Q: How can a small binder grip a surface where greasy side chains lie among acidic ones? The target is acyl carrier protein from Myxococcia: MGSQGPDIDRTAFTEPISTERGTAMIARDELLNTFRRIASEVAEKEIPLPTETTPISDLGIDSLGMLEIVGSMEREFQIQIPDDQLVGISTVAQLVDLVQKRTDKVA
The starting binder is: PSELTIEELAELVLNADNFEFQLELIFFREYFRKNGLDYRDFTYEEALEEVRREFGEEYEEIVERYKRRR

Predicted complex (target, then binder):
């Protein structure tokens, strides 16, 4: 009697086969916390909560500081943000959206 | 990486709401990347001076176009 009865079926997740959704997606809250940490270091002061709609320049961050924030996020999440994608970014929400989008398309 | 010409970047920056911030950001990125320098060794004023020195005529031309265009 050759019956198989594996009791440990951990493949019960109903994910489609051949999905590229591994762990490429980074939670937006994680991105916001990372931004606040880096921005606080760059500005050398505490960044106020809730800053999503606040222009980054209003946080006391000049364009050189923004370069550091962008570079730090690129390194931490292993992405590259082209110059043309940065030109329209002025708020924390916009930057976080861009970073999230770039991490979803990791090559 | 995306490699837009200075003219193509200028057109994007000229249409941006935060012109000076965006112009400086883009030229800082290009300057430090091109020269392999660490931005942490520079103050804001020093970095801006270096960008104006290296990209001088192009940088100032974009600024003048912005003032005329509004």
């Amino acid at each position: 009697m050759g019956s198989q009865g594996p009791d440990i079926d951990r493949t019960a997740f109903t994910e489609p086969i051949s999905t590229e959704r591994g762990t490429a997606m980074i939670a937006r809250d994680e991105l916001l916390n990372t931004f606040r940490r880096i921005a606080s270091e760059v500005a050398e002061k505490e960044i106020p909560l809730p800053t999503e709609t606040t222009p980054i320049s209003d946080l006391g961050i000049d364009s050189l500081g923004m370069l550091e924030i962008v570079g730090s996020m690129e390194r931490e999440f292993q992405i590259q943000i082209p110059d043309d994608q940065l030109v329209g970014i002025s708020t924390v929400a916009q930057l976080v959206d861009l970073v999230q989008k770039r991490t979803d398309k990791v090559a | 990486p995306s490699e837009l010409t200075i003219e193509e970047l200028a057109e994007l920056v000229l249409n941006a709401d935060n012109f000076e911030f965006q112009l400086e950001l883009i030229f800082f990125r290009e300057y430090f990347r091109k020269n392999g320098l660490d931005y942490r060794d520079f103050t804001y004023e020093e970095a801006l001076e270096e960008v104006r020195r290296e990209f001088g005529e192009e940088y100032e031309e974009i600024v003048e176009r912005y003032k005329r265009r509004r």

A: It must cover nonpolar patches while accommodating the nearby charges. The structures and binding effects here, however plausible, are computed rather than measured. Replacements name binder residues, and the partners they touch belong to the target.

Q: Binder Leu12 rests on target Asp84 and Val87, while Tyr39 meets Leu67 and Glu68 and hydrogen-bonds to Arg75. Would Leu12Lys with Tyr39Asn give a firmer predicted hold?

A: No, about as firm, so the start remains the current lead. Lys12 keeps only Val87. Asn39 keeps Leu67 and hydrogen-bonds to Glu68, perhaps offsetting the lost Arg75 bond.

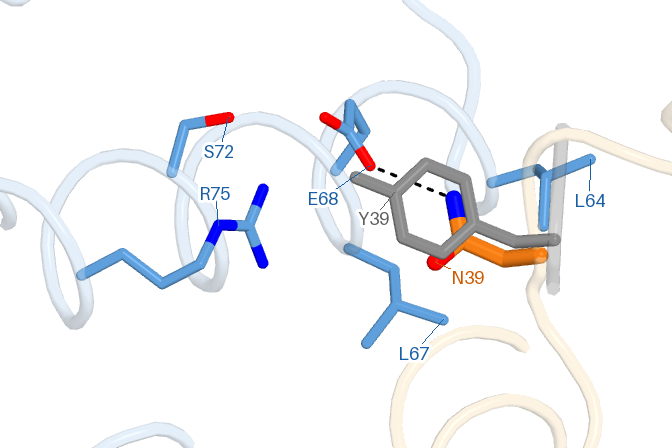
Tyr39Asn near Leu67, Glu68 and Arg75, with the old side chain gray, the new orange and target residues blue. Only one of the repeated predictions is pictured each time, with dashes for its possible hydrogen bonds; the text follows the consensus of the predictions, so the two can differ.

Q: Ile26 contacts Asp83 and Val87, and Tyr44 contacts Asp62. Should Ile26Thr with Tyr44Met enhance or reduce affinity?

A: Neither is expected, and the pair is dropped. Thr26 only grazes Val87, while Met44 adds Leu64, possibly compensating.

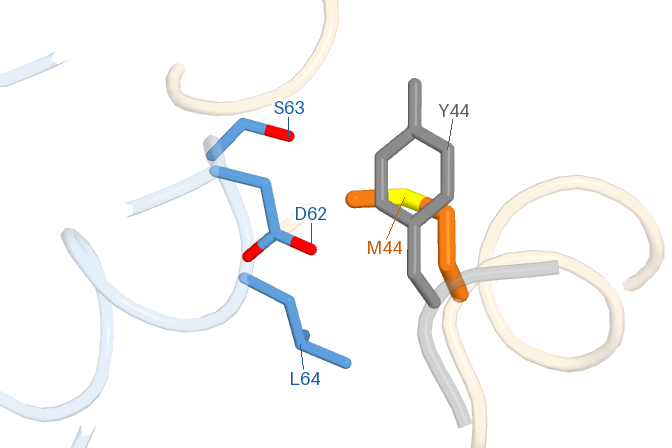
Tyr44Met beside Asp62, Ser63 and Leu64.

Q: Ser2 brushes Asp84, and Phe21 spans Ser57, Asp62, Ser63 and Met66. Does Ser2Ile with Phe21Ile help or hurt?

A: It hurts predicted binding. Ile2 has no lasting partner, and Ile21 only skims the surface, probably too short to replace the ring.

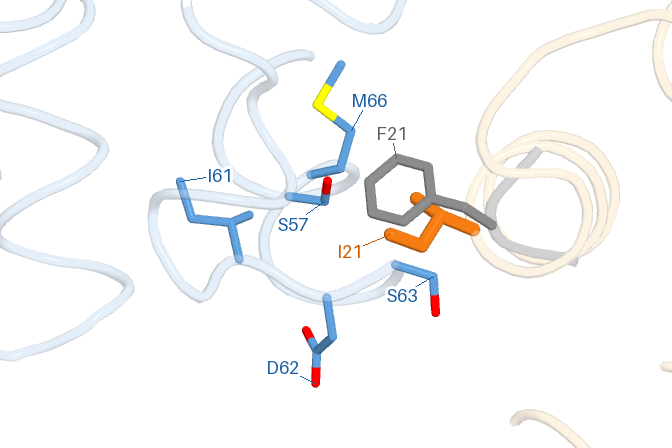
Phe21Ile near Ser57, Asp62, Ser63 and Met66.

Q: Leu12 and Ile26 share Val87, and touch Asp84 and Asp83 respectively. Do Leu12Phe and Ile26Val change the hold?

A: Yes, the modelled hold loosens. Both keep Val87 but leave their aspartates, and either could be responsible.

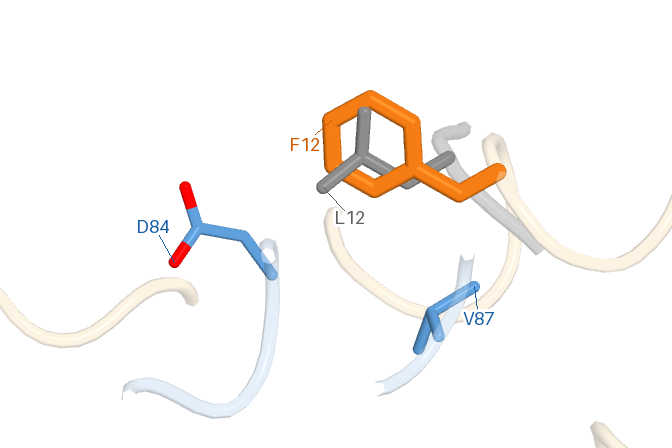
Leu12Phe beside Asp84 and Val87.

Q: Val13 touches Val87, and Arg33 forms a salt bridge with Asp83. Which way does affinity move with Val13Phe and Arg33Thr?

A: Downward, in the prediction. Phe13 still meets Val87, but Thr33 loses the target. The missing charge pair is a likely cost.

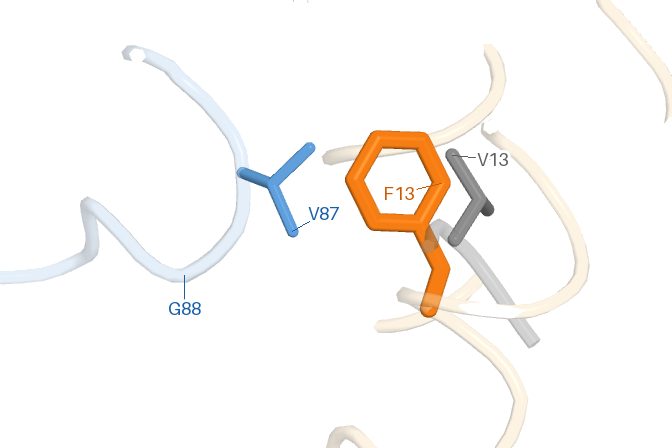
Val13Phe beside Val87 and Gly88.

Q: Leu9 lies against Asp83, and Phe28 against Ser63 and Leu64. Would Leu9Ile with Phe28Tyr bind more firmly?

A: No, less firmly, as modelled. Ile9 loses its contact, while Tyr28 keeps the ring's partners. Altered branching or an added hydroxyl beside greasy residues could explain it.

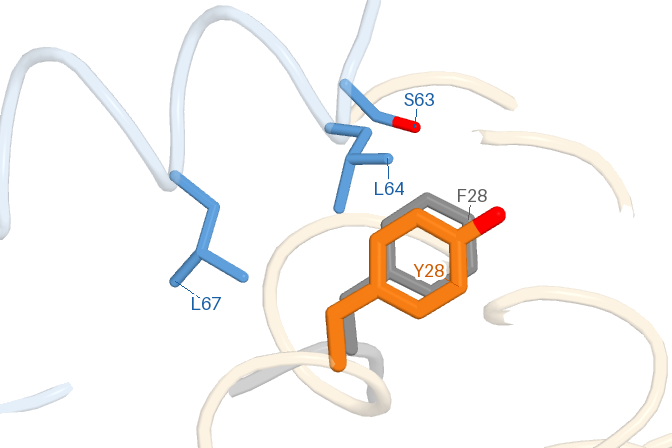
Phe28Tyr near Ser63, Leu64 and Leu67.

Q: Phe28 has those same partners, and Glu30 sits close to Asp83. Are Phe28Met and Glu30Val expected to enhance or reduce affinity?

A: To enhance it, and this becomes the current lead. Met28 lies across Leu64 and Leu67, and Val30 just brushes Asp83. Flexible nonpolar packing and relief of charge repulsion may both contribute. Tyr39 also gains Leu64 and releases Arg75.

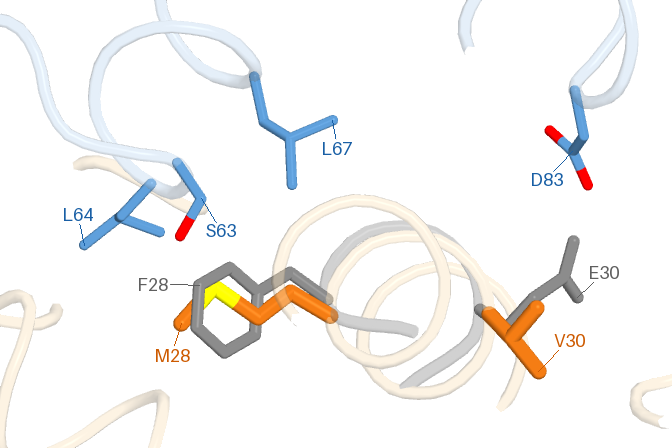
Phe28Met and Glu30Val with Ser63, Leu64, Leu67 and Asp83.

Q: Leu12 covers Val87, Phe21 reaches Met66, and Tyr39 and Ala47 touch Leu64. Do Leu12Lys, Phe21His, Tyr39Arg and Ala47Lys help or hurt?

A: They hurt predicted binding badly. No reliable bound arrangement emerges, so the new contacts are unknown. Crowding greasy patches with polar groups is one possible cause.

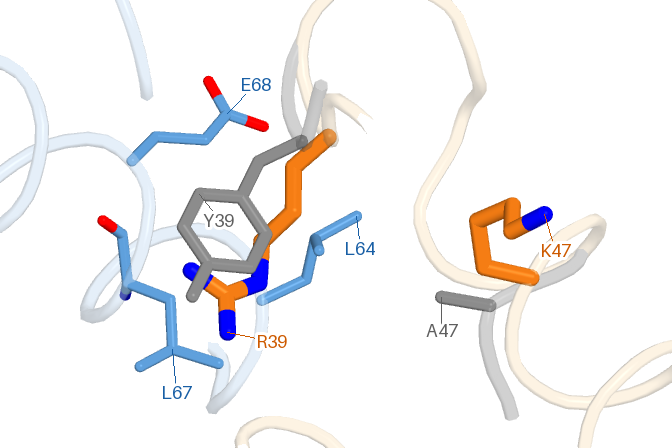
Tyr39Arg and Ala47Lys laid onto the earlier design's pose, near Leu64, Leu67 and Glu68.

Q: Ala16 grazes Val87, and Arg33 pairs with Asp83. Do Ala16Trp and Arg33His alter the hold?

A: Yes, it is predicted to weaken. Trp16 reaches Gly88, but His33 offers Asp83 only a hydrogen bond. As with threonine, losing the positive charge probably matters.

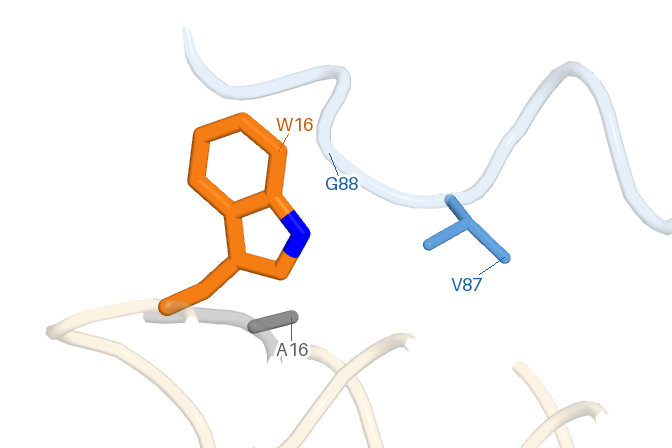
Ala16Trp beside Val87 and Gly88.

Q: Leu4 touches Asp84, Phe21 spans Ser57 to Met66, Leu25 meets Met66, Leu67 and Leu86, and Tyr39 meets Leu64, Leu67 and Glu68. Where does affinity go with Leu4Phe, Phe21Leu, Leu25Val and Tyr39Phe?

A: Computed affinity falls. Phe4 keeps Asp84, but Leu21 retains only Ser63, Val25 trades Leu86 for Ser63, and Phe39 leaves Leu64. Thinner nonpolar coverage may be the cause.

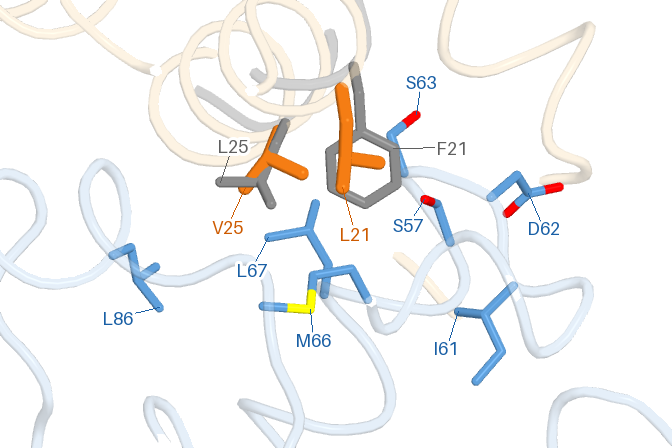
Phe21Leu and Leu25Val near Ser63, Met66, Leu67 and Leu86.

Q: Ser2 now brushes Pro82, Phe21 and Leu25 share Met66, and Tyr44 touches Asp62. Would Ser2Pro, Phe21Arg, Leu25Ile and Tyr44Arg bind more firmly?

A: Yes, the prediction is firmer, and all are carried into the current lead. Pro2 makes no lasting contact, and Ile25 covers Ser63, Met66 and Leu67. Both arginines lie against Asp62, and Arg21 hydrogen-bonds to the Ile61 backbone. Positive charge plausibly suits this acidic spot, though no replacement is isolated.

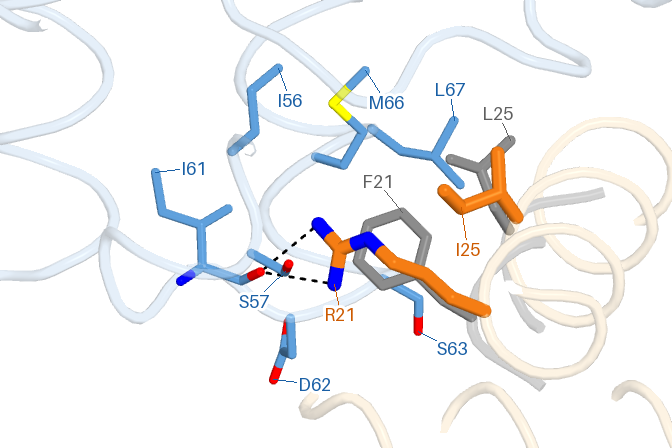
Phe21Arg and Leu25Ile near Ile61, Asp62, Met66 and Leu67.

Q: Val13 touches Val87, and Gln22 hydrogen-bonds to the backbone of Gly88 and Ile89. Should Val13Met with Gln22Asn enhance or reduce affinity?

A: A large reduction is expected. Met13 keeps Val87, but Asn22 loses the backbone bonds. Being a carbon shorter, it probably cannot place its amide within reach.

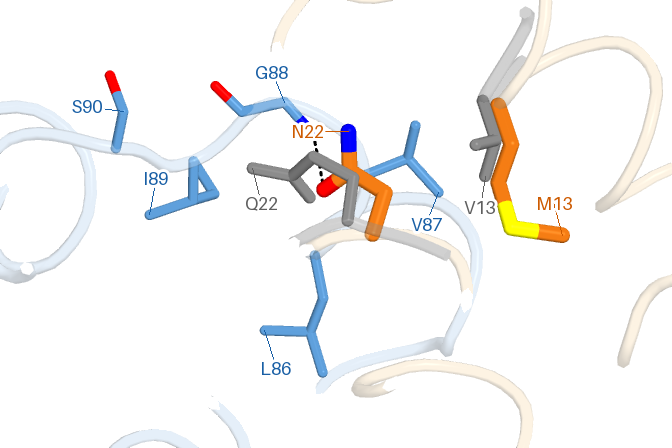
Gln22Asn and Val13Met near Val87, Gly88 and Ile89.

Q: Val13 rests on Val87, Val30 brushes Asp83, and binder Asn35 and Glu61 have no lasting partners. Do Val13Ala, Val30Trp, Asn35His and Glu61Asp help or hurt?

A: They hurt modelled binding. Ala13 scarcely reaches Val87, and the others make no steady contact. Lost packing against Val87 is a plausible cost.

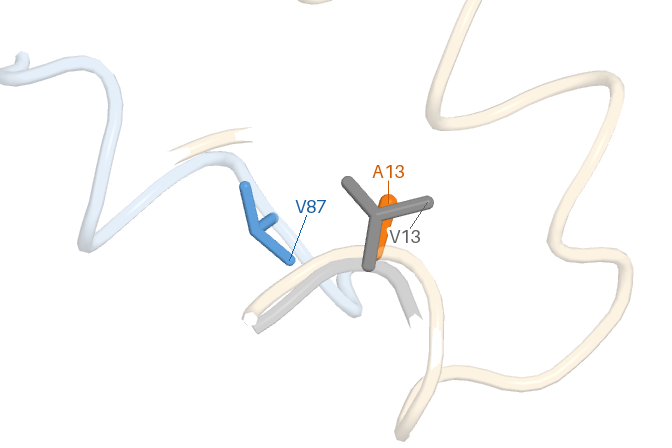
Val13Ala beside Val87.

Q: Leu4 touches Asp84, and Ile26 touches Val87. Do Leu4Lys and Ile26Val change the hold?

A: Yes, the predicted hold improves, and this step supplies the current lead. Lys4 adds a salt bridge to Asp84, and neighboring Glu3 gains a bond to the Asp83 backbone. Val26 only grazes Val87, so the new charge pair seems the likelier reason.

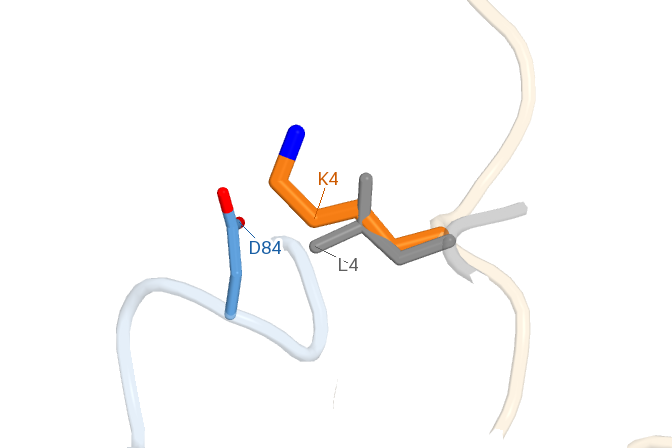
Leu4Lys beside Asp84.

Q: Glu3 holds that backbone bond and touches Pro82, while Leu9 lies on Asp83 and Asp84. Which way does affinity move with Glu3His and Leu9Arg?

A: Steeply downward, as computed. His3 disengages, Arg9 makes only glancing contact, and the Lys4 salt bridge disappears. Positive charge near acids apparently cannot substitute for fit.

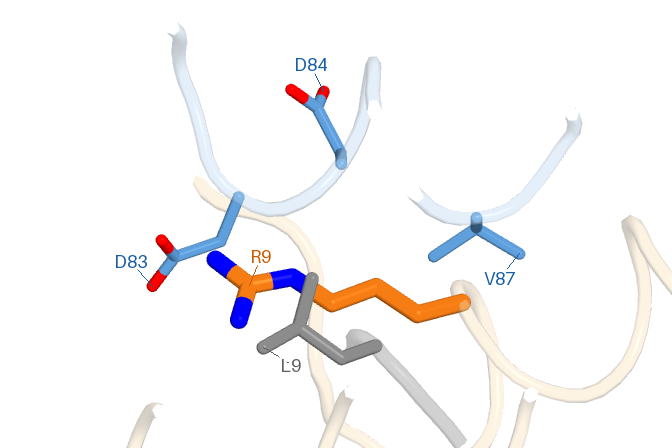
Leu9Arg near Asp83, Asp84 and Val87.

Q: Arg21 bonds to the Ile61 backbone, and Tyr39 covers Leu64, Leu67 and Glu68. Would Arg21Leu with Tyr39Asp bind more firmly?

A: No, far less firmly in the prediction. Leu21 loses that bond and Ser57. Asp39 leaves Leu64 and puts negative charge against Glu68, which probably adds repulsion.

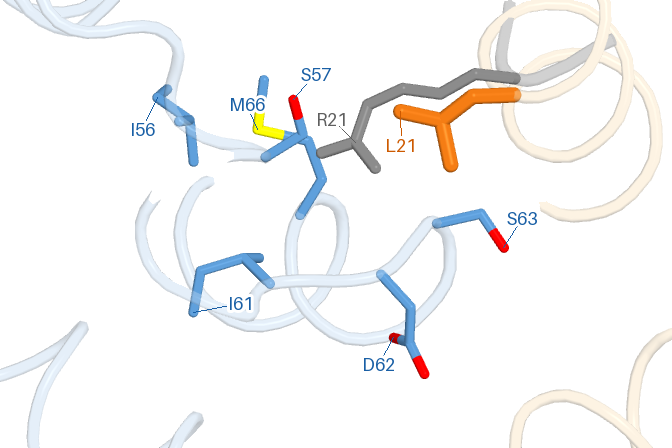
Arg21Leu near Ser57, Ile61, Asp62 and Ser63.

Q: Arg21 also lies along Ser57, Asp62 and Ser63, and Met28 spans Leu64 and Leu67. Should Arg21Phe with Met28Ile enhance or reduce affinity?

A: A reduction is expected. Phe21 regains Met66 but lacks the backbone bond, and Ile28 loses Leu64. Either loss could account for it.

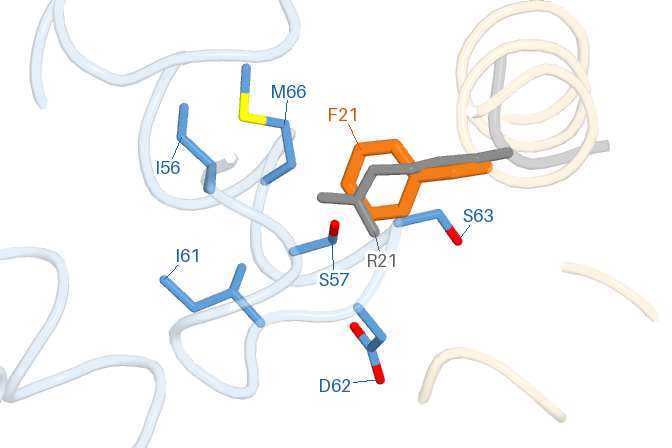
Arg21Phe near Ile61, Asp62 and Met66.

Q: Glu3 bonds to Asp83, Ile25 covers Ser63, Met66 and Leu67, Arg29 forms salt bridges with Glu74 and Asp83, and Arg44 touches Asp62. Do Glu3Asp, Ile25Gln, Arg29Gln and Arg44Met help or hurt?

A: They hurt predicted binding greatly. Asp3 disengages, Gln25 keeps only Leu67, and Met44 adds Leu64. Gln29 bonds to the Asp83 backbone but forms no salt bridges, and Lys4 loses its own. Lost charge pairing and poorer packing probably combine.

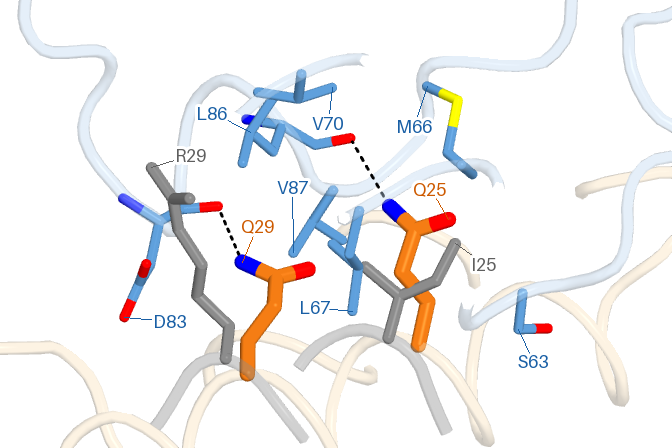
Arg29Gln and Ile25Gln near Met66, Leu67, Asp83 and Leu86.

Q: Which design is best overall?

A: The one carrying Ser2Pro, Leu4Lys, Phe21Arg, Leu25Ile, Ile26Val, Phe28Met, Glu30Val and Tyr44Arg, predicted to bind far better than the start: PPEKTIEELAELVLNADNFERQLEIVFMRVYFRKNGLDYRDFTREEALEEVRREFGEEYEEIVERYKRRR

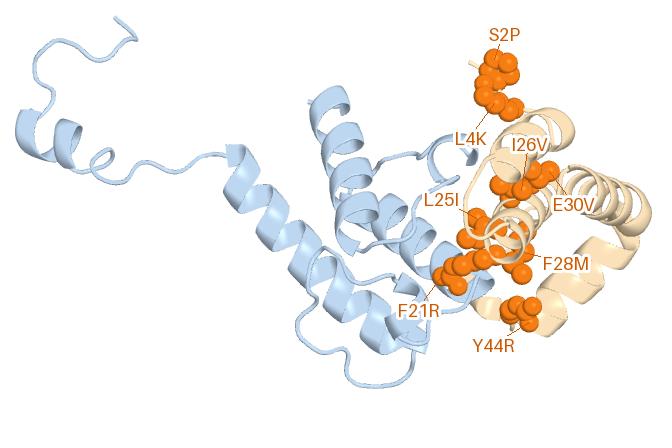
The final complex, target pale blue and binder pale orange, with side chains that differ from the start as orange spheres.

Q: What does this target want from a binder?

A: The predictions favor nonpolar packing bordered by well-placed positive charges, though replacements came in groups and individual credit is uncertain. Binder Ile25, Met28 and Tyr39 cover the target's Leu64, Met66 and Leu67 patch, Leu12 and Val13 cover Val87, and Leu9 fits against Asp83 and Asp84. Lys4 pairs with Asp84, Arg29 with Glu74 and Asp83, and Arg33 with Asp83, while Arg21 and Arg44 flank Asp62. Glu3, Arg21 and Gln22 need enough length to hydrogen-bond to the target's backbone.

The predictions argue against shortening those side chains, removing the charge at binder position 29 or 33, putting a polar residue at 25, or placing acids at 30 or 39, next to the target's own.